Client: A phenylalanine in one of my target's helices lies against aromatic rings from my antibody Fv. The target is YjiE, an HTH-type transcriptional regulator from Pseudomonadota.

Target: MNFSWLDDFLALDSTGNFSRAAEMRHMTQPAFGRRIKSLEEWIGTELFDRSTHPIRLTVAGEWFRTTATELLEQIAKVPGEARRIAQATSSSLPFAATHALSFTFLPGWLQKFDALTTGGT

Starting Fv: VH: QVQLVQSGAEVKKPGSSVKVSCKASGGSLNDYTVSWVRQAPGQGLEWMGGIYPLFDATNYAQKFQGRVTITADESSAYMELSSLRSEDTAVYYCATGNEEAGEYALGYWGQGTLVTVSS VL: DIQMTQSPSTLSASVGDRVTITCRASQNIDRLLAWYQQKPGKAPNLLIYKDNTLRTGVPSRFSGSGSGTEFTLTISSLQPDDLATYYCQQSLSRYTFGQGTKVEVK

Consultant: That is Phe18, numbering sequentially along each chain, with no antibody scheme. All structures and outcomes here are model predictions, and experiments might disagree. We compare each mutant with the baseline, the best design so far.

Client: I'm considering heavy-chain asparagine 59 to glycine and glutamate 103 to phenylalanine. Asn59 grazes target residues 50 to 53, while Glu103 packs on target Gln29 and makes backbone hydrogen bonds to it and Ser19. Worth it?

Consultant: Probably not; binding is predicted to fall sharply. No reliable pose emerges, so neither mutation can be singled out.

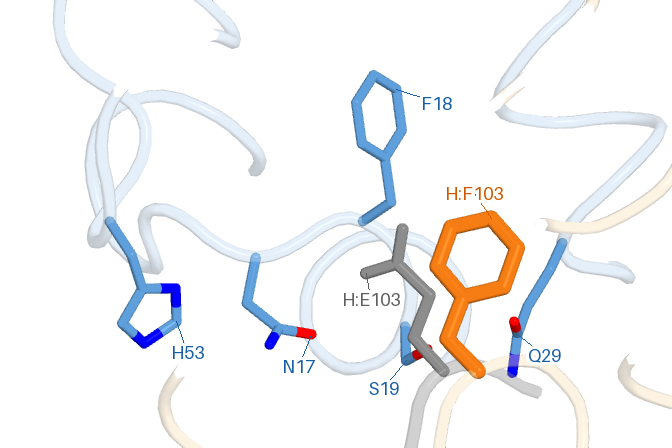
Heavy-chain glutamate 103 to phenylalanine near target Phe18, Ser19 and Gln29, with the old side chain gray, the new orange and the target blue. Here and below, any dashes link polar atoms that lie close in one sampled model; the text follows the consensus of the predictions, so the two can differ.

Client: Heavy-chain Ala101, in CDR-H3, has no lasting target contact. Does alanine 101 to threonine sacrifice binding strength?

Consultant: No, predicted strength improves, and this becomes the baseline. Thr101 makes no lasting contact either, but heavy-chain Asn59 now hydrogen-bonds to target His53 and the Ser51 backbone. The benefit may be indirect, through loop positioning.

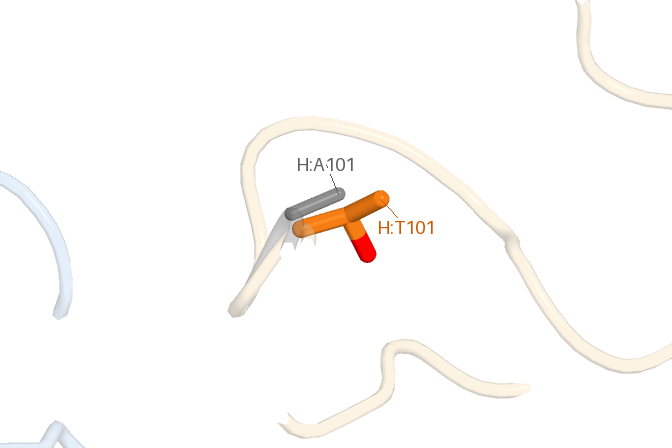
Heavy-chain alanine 101 to threonine, with no target residue close enough to draw.

Client: Neither heavy-chain Leu106 nor light-chain Arg31 steadily touches the target. Briefly: leucine 106 to tyrosine, arginine 31 to tyrosine, and binding?

Consultant: No clear effect is predicted, so the baseline stays. Tyr106 has no steady partner, and Tyr31 only brushes target Arg20 and Glu23. Heavy-chain Glu103 gains contacts with target Asn17 and Phe18 but loses a hydrogen bond to Gln29, and contacts with the target's Ser51 and His53 also drop out. These shifts may cancel.

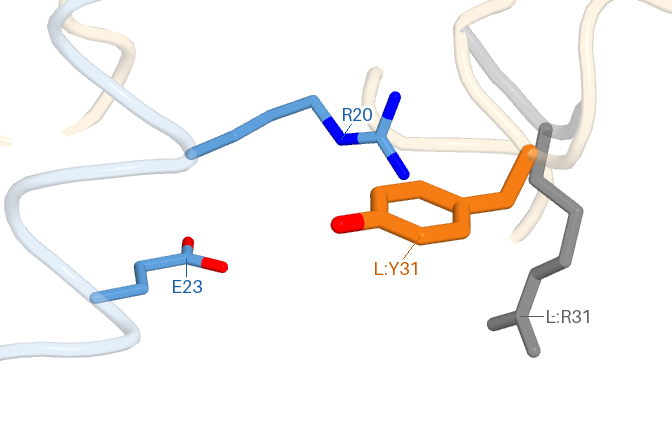
Light-chain arginine 31 to tyrosine near target Arg20 and Glu23.

Client: Heavy-chain Tyr32 rests on target Gln29 and Pro30. Tell me whether tyrosine 32 to arginine leaves binding better or worse.

Consultant: Worse, by prediction. Arg32 finds no stable contact, and heavy-chain Glu103 loses its hydrogen bonds to Gln29, although heavy-chain Tyr52 gains one. A flat ring probably covers the proline better than a flexible, charged side chain does.

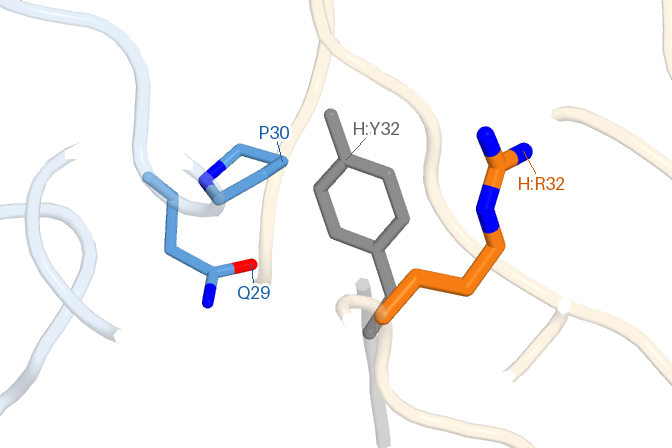
Heavy-chain tyrosine 32 to arginine beside target Gln29 and Pro30.

Client: Heavy-chain Asp31 touches target Pro30 and forms a salt bridge with Arg34. Heavy-chain Phe55 lies against target Phe18, Gly33, Ile36, Lys37 and Arg50, and light-chain Arg94 against His53. Does combining aspartate 31 to leucine, phenylalanine 55 to leucine and arginine 94 to tyrosine reduce binding?

Consultant: Yes, it greatly reduces predicted binding, leaving no credible pose. Losing the salt bridge or the broad ring could each matter, but they aren't separated here.

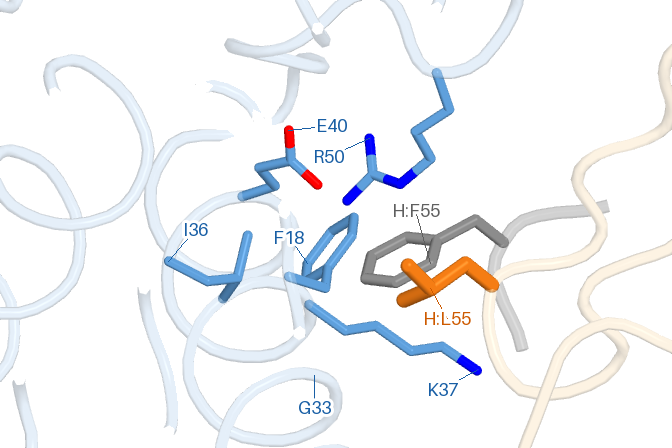
Heavy-chain phenylalanine 55 to leucine among target Phe18, Ile36, Lys37 and Arg50.

Client: Back to light-chain Arg31, which lacks a steady partner. Would arginine 31 to tyrosine alone strengthen the grip?

Consultant: No, predicted binding stays roughly where it was, and we keep the baseline. The ring again skims target Arg20 and Glu23, apparently too lightly to help, while individual contacts elsewhere with Gln29 and His53 lapse.

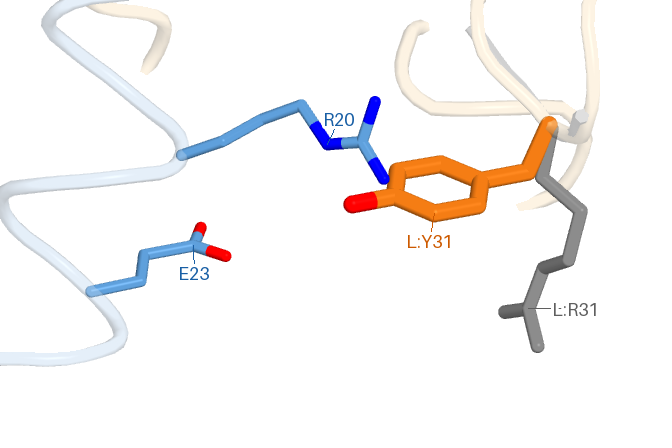
Light-chain arginine 31 to tyrosine, as a single mutation, near target Arg20 and Glu23.

Client: Heavy-chain Leu54 packs against target Gly33, Arg34 and Lys37, with a backbone hydrogen bond to Lys37. Light-chain Ser93 touches target His53 and bonds to its backbone. Are leucine 54 to glutamate and serine 93 to threonine worth making?

Consultant: Probably not; a steep drop in binding is predicted, with no dependable pose. Glutamate looks attractive near arginine and lysine, but leucine may be covering their nonpolar stems. The threonine could also be responsible.

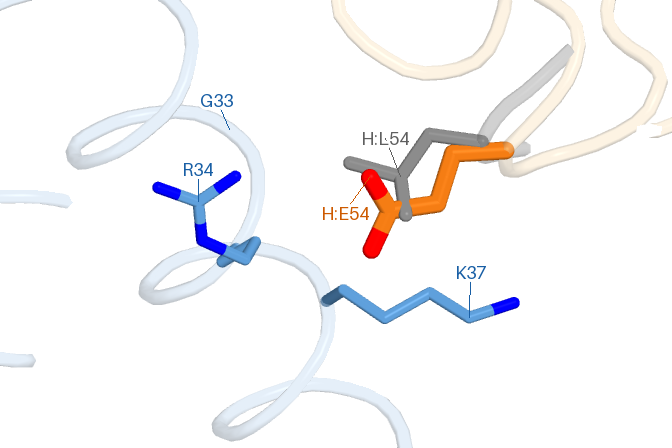
Heavy-chain leucine 54 to glutamate, laid onto the earlier design's pose, by target Gly33, Arg34 and Lys37.

Client: Light-chain Asp30 forms a salt bridge with target Arg20. Does aspartate 30 to tyrosine sacrifice strength?

Consultant: Yes, predicted strength is sacrificed. Tyr30 makes no persistent contact, so the likely cost is a charge pair lost with nothing in return.

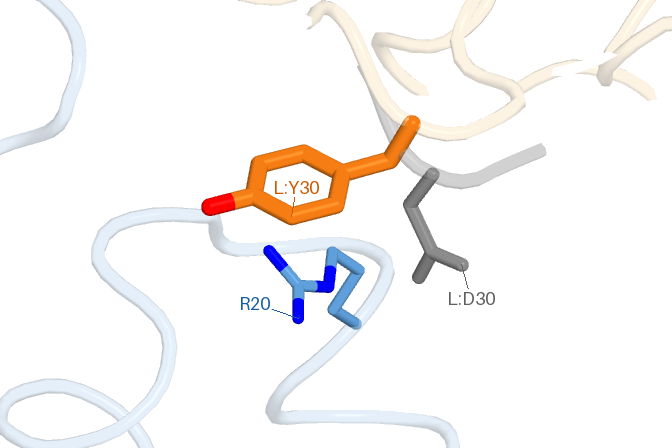
Light-chain aspartate 30 to tyrosine near target Arg20.

Client: Heavy-chain Tyr52 leans on target Phe18, and heavy-chain Gly102 just reaches target Ser19 and Gln29. In brief, what do tyrosine 52 to proline and glycine 102 to proline do to binding?

Consultant: They severely impair it in the prediction, and no convincing pose remains. Proline restricts the backbone and removes an amide hydrogen, so either loop might be distorted. An aromatic partner for Phe18 disappears too.

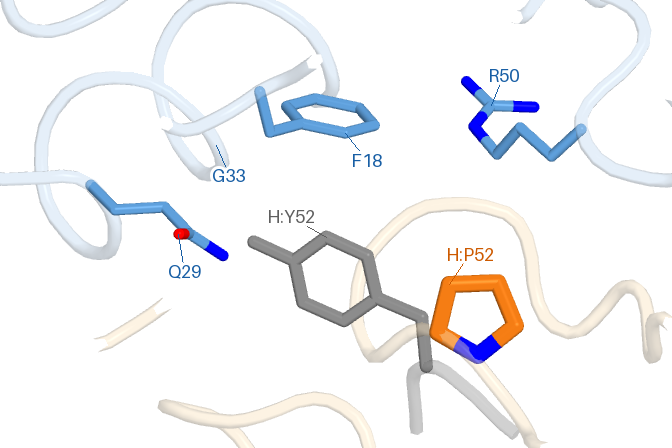
Heavy-chain tyrosine 52 to proline, laid onto the earlier design's pose, near target Phe18, Gln29, Gly33 and Arg50.

Client: In the heavy chain, Asp31 meets target Pro30 and Arg34, Phe55 sits between Phe18 and Lys37, and Glu103 bonds to Ser19 and Gln29. Is binding better or worse with aspartate 31 to phenylalanine, phenylalanine 55 to aspartate and glutamate 103 to threonine?

Consultant: Far worse, as modelled, with no trustworthy pose. Burying a charge against target Phe18 and Ile36 is plausibly costly, though any of these mutations could contribute.

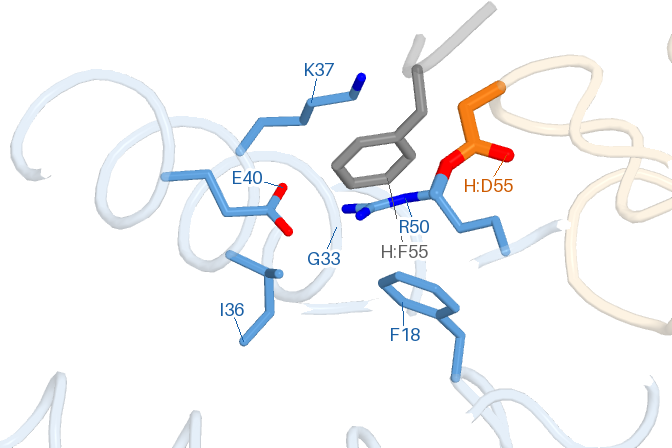
Heavy-chain phenylalanine 55 to aspartate among target Phe18, Ile36, Lys37 and Arg50.

Client: Take light-chain Asp30 again, paired with target Arg20. Does aspartate 30 to phenylalanine reduce binding?

Consultant: Yes, predicted binding falls. Like tyrosine, phenylalanine fails to engage the target steadily. Rings can stack on arginine, but both results suggest this position needs the negative charge.

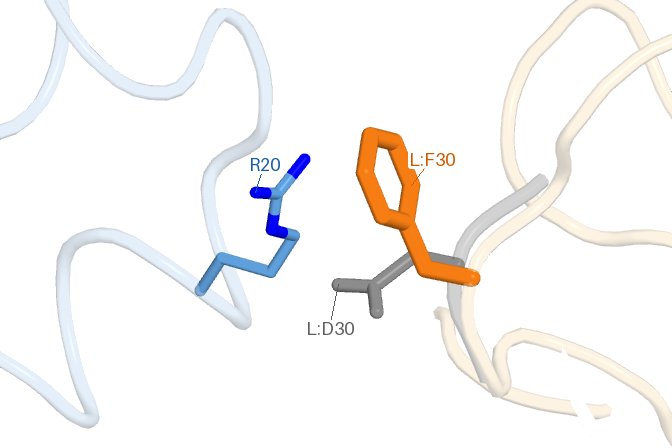
Light-chain aspartate 30 to phenylalanine near target Arg20.

Client: Heavy-chain Glu103 bonds to target Ser19 and Gln29. Heavy-chain Tyr104 covers target Ser19, Arg20 and Glu23, hydrogen-bonding to Glu23 and the Arg20 backbone. Light-chain Ser93 holds target His53. Would glutamate 103 to leucine, tyrosine 104 to methionine and serine 93 to glycine tighten the grip?

Consultant: No, the predicted grip weakens. Leu103 packs on Phe18 and Gln29 and keeps the backbone bond to Ser19, but no longer bonds to Gln29. Met104 retains only Ser19, and Gly93 hardly reaches His53. New hydrogen bonds elsewhere, including light-chain backbone bonds to target Asn17, seem not to repay these polar losses.

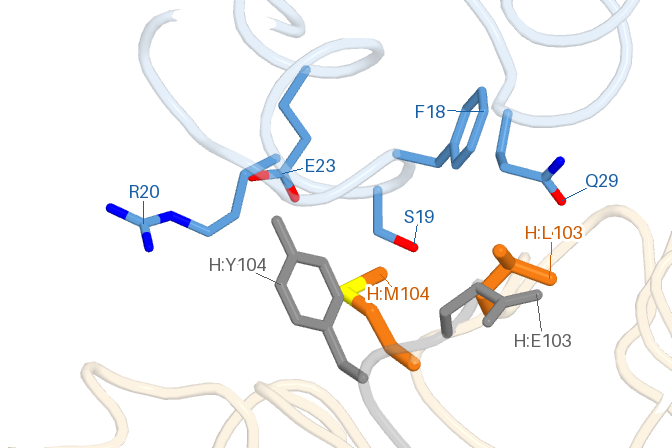
Heavy-chain glutamate 103 to leucine and tyrosine 104 to methionine near target Ser19, Arg20, Glu23 and Gln29.

Client: What about heavy-chain asparagine 98 to serine and glutamate 103 to aspartate, with light-chain arginine 31 to tyrosine? Only Glu103 has steady contacts, with target Ser19 and Gln29. Worth trying?

Consultant: Probably, yes. A gain in binding is predicted, and all three mutations enter the baseline. Asp103 preserves glutamate's contacts, Ser98 has no steady ones, and Tyr31 stays marginal, so the contacts don't explain the gain. Tyr31 alone is neutral, which points to the heavy-chain mutations or the combination.

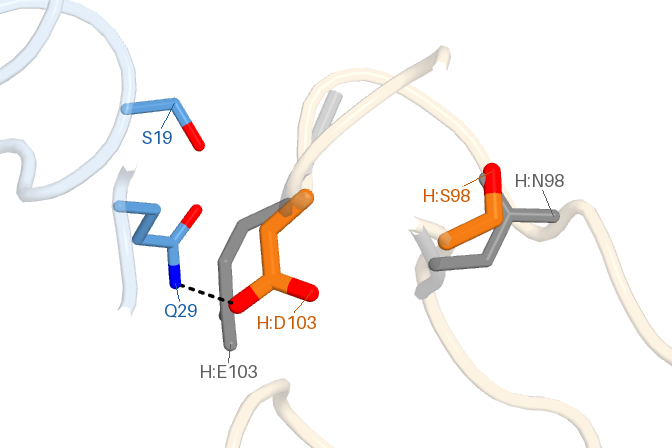
Heavy-chain glutamate 103 to aspartate and asparagine 98 to serine, with target Ser19 and Gln29.

Client: Heavy-chain Tyr52 now touches target Phe18 and bonds to Gln29, heavy-chain Asp103 bonds to Ser19 and Gln29, and light-chain Leu32 rests on Arg20. Do tyrosine 52 to phenylalanine, aspartate 103 to glutamate and leucine 32 to aspartate cost binding strength?

Consultant: Yes, a great deal is predicted to be lost, and the pose is unresolved. Earlier baselines accommodate Glu103, so I suspect the missing hydroxyl or the lost leucine packing, without being able to choose.

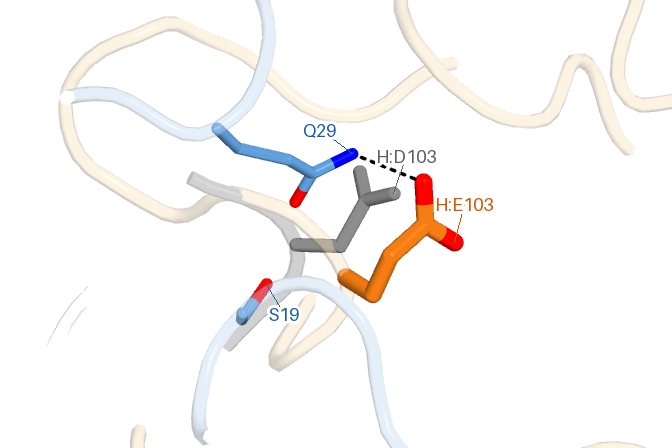
Heavy-chain aspartate 103 to glutamate beside target Ser19 and Gln29.

Client: Heavy-chain Phe55 contacts target Phe18, Gly33, Ile36, Lys37 and Arg50, while light-chain Leu92 grazes Asn17 and Arg20. Briefly: phenylalanine 55 to tyrosine, leucine 92 to alanine, and binding?

Consultant: They improve predicted binding, and both are kept. Tyr55 retains most of the packing, reaches target Ile55, and hydrogen-bonds to Glu40 and Arg50. Ala92 just brushes target His53 and Pro54. Heavy-chain Thr58 gains a backbone-to-backbone bond with target Arg50, and light-chain Tyr31 bonds to Arg20. A hydroxyl satisfying the pocket's polar rim is a plausible explanation, though neither mutation is tested alone.

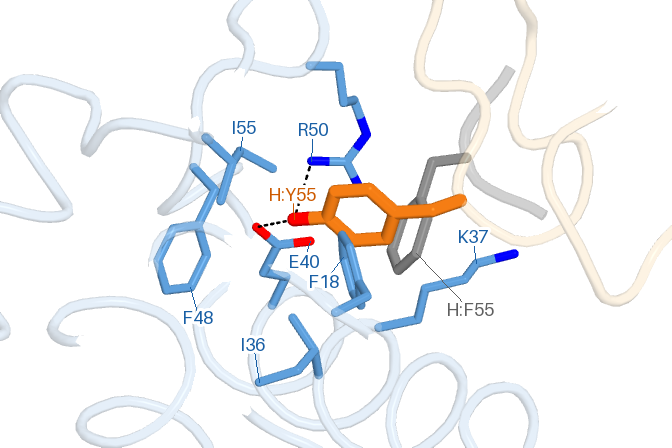
Heavy-chain phenylalanine 55 to tyrosine among target Phe18, Ile36, Glu40, Arg50 and Ile55.

Client: Which design is best overall?

Consultant: That one, with a confidently modelled interface and predicted binding far better than the start. It carries heavy-chain Tyr55, Ser98, Thr101 and Asp103, and light-chain Tyr31 and Ala92.

Final Fv: VH: QVQLVQSGAEVKKPGSSVKVSCKASGGSLNDYTVSWVRQAPGQGLEWMGGIYPLYDATNYAQKFQGRVTITADESSAYMELSSLRSEDTAVYYCATGSEETGDYALGYWGQGTLVTVSS VL: DIQMTQSPSTLSASVGDRVTITCRASQNIDYLLAWYQQKPGKAPNLLIYKDNTLRTGVPSRFSGSGSGTEFTLTISSLQPDDLATYYCQQSASRYTFGQGTKVEVK

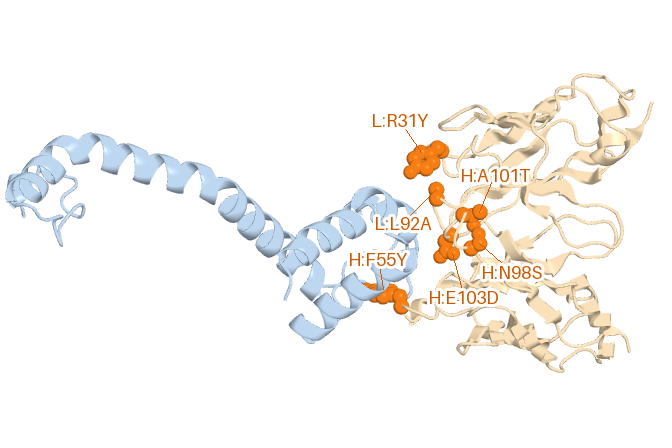
The whole final complex, with the target pale blue, the binder pale orange and side chains that differ from the start as orange spheres.

Client: So what does this target want?

Consultant: The predictions favor aromatic rings around target Phe18: tyrosine at heavy-chain 52, and another at 55 that also bonds to Glu40 and Arg50. Along the neighboring helix, they favor heavy-chain Tyr32 over Gln29 and Pro30, nonpolar Leu54, and an acidic residue at 103 bonding to Gln29.

Target Arg20 and Glu23 are best served by opposite charges, light-chain Asp30 and Lys50, supported by light-chain Leu32 and heavy-chain Tyr104. Small polar residues, heavy-chain Asn59 and light-chain Ser93, hold the target's His53 backbone.

The clearest things to avoid are aromatics at light-chain 30 and arginine at heavy-chain 32. Prolines at heavy-chain 52 and 102, and acids replacing nonpolar packing residues, also look risky, though that evidence comes only from combined mutations.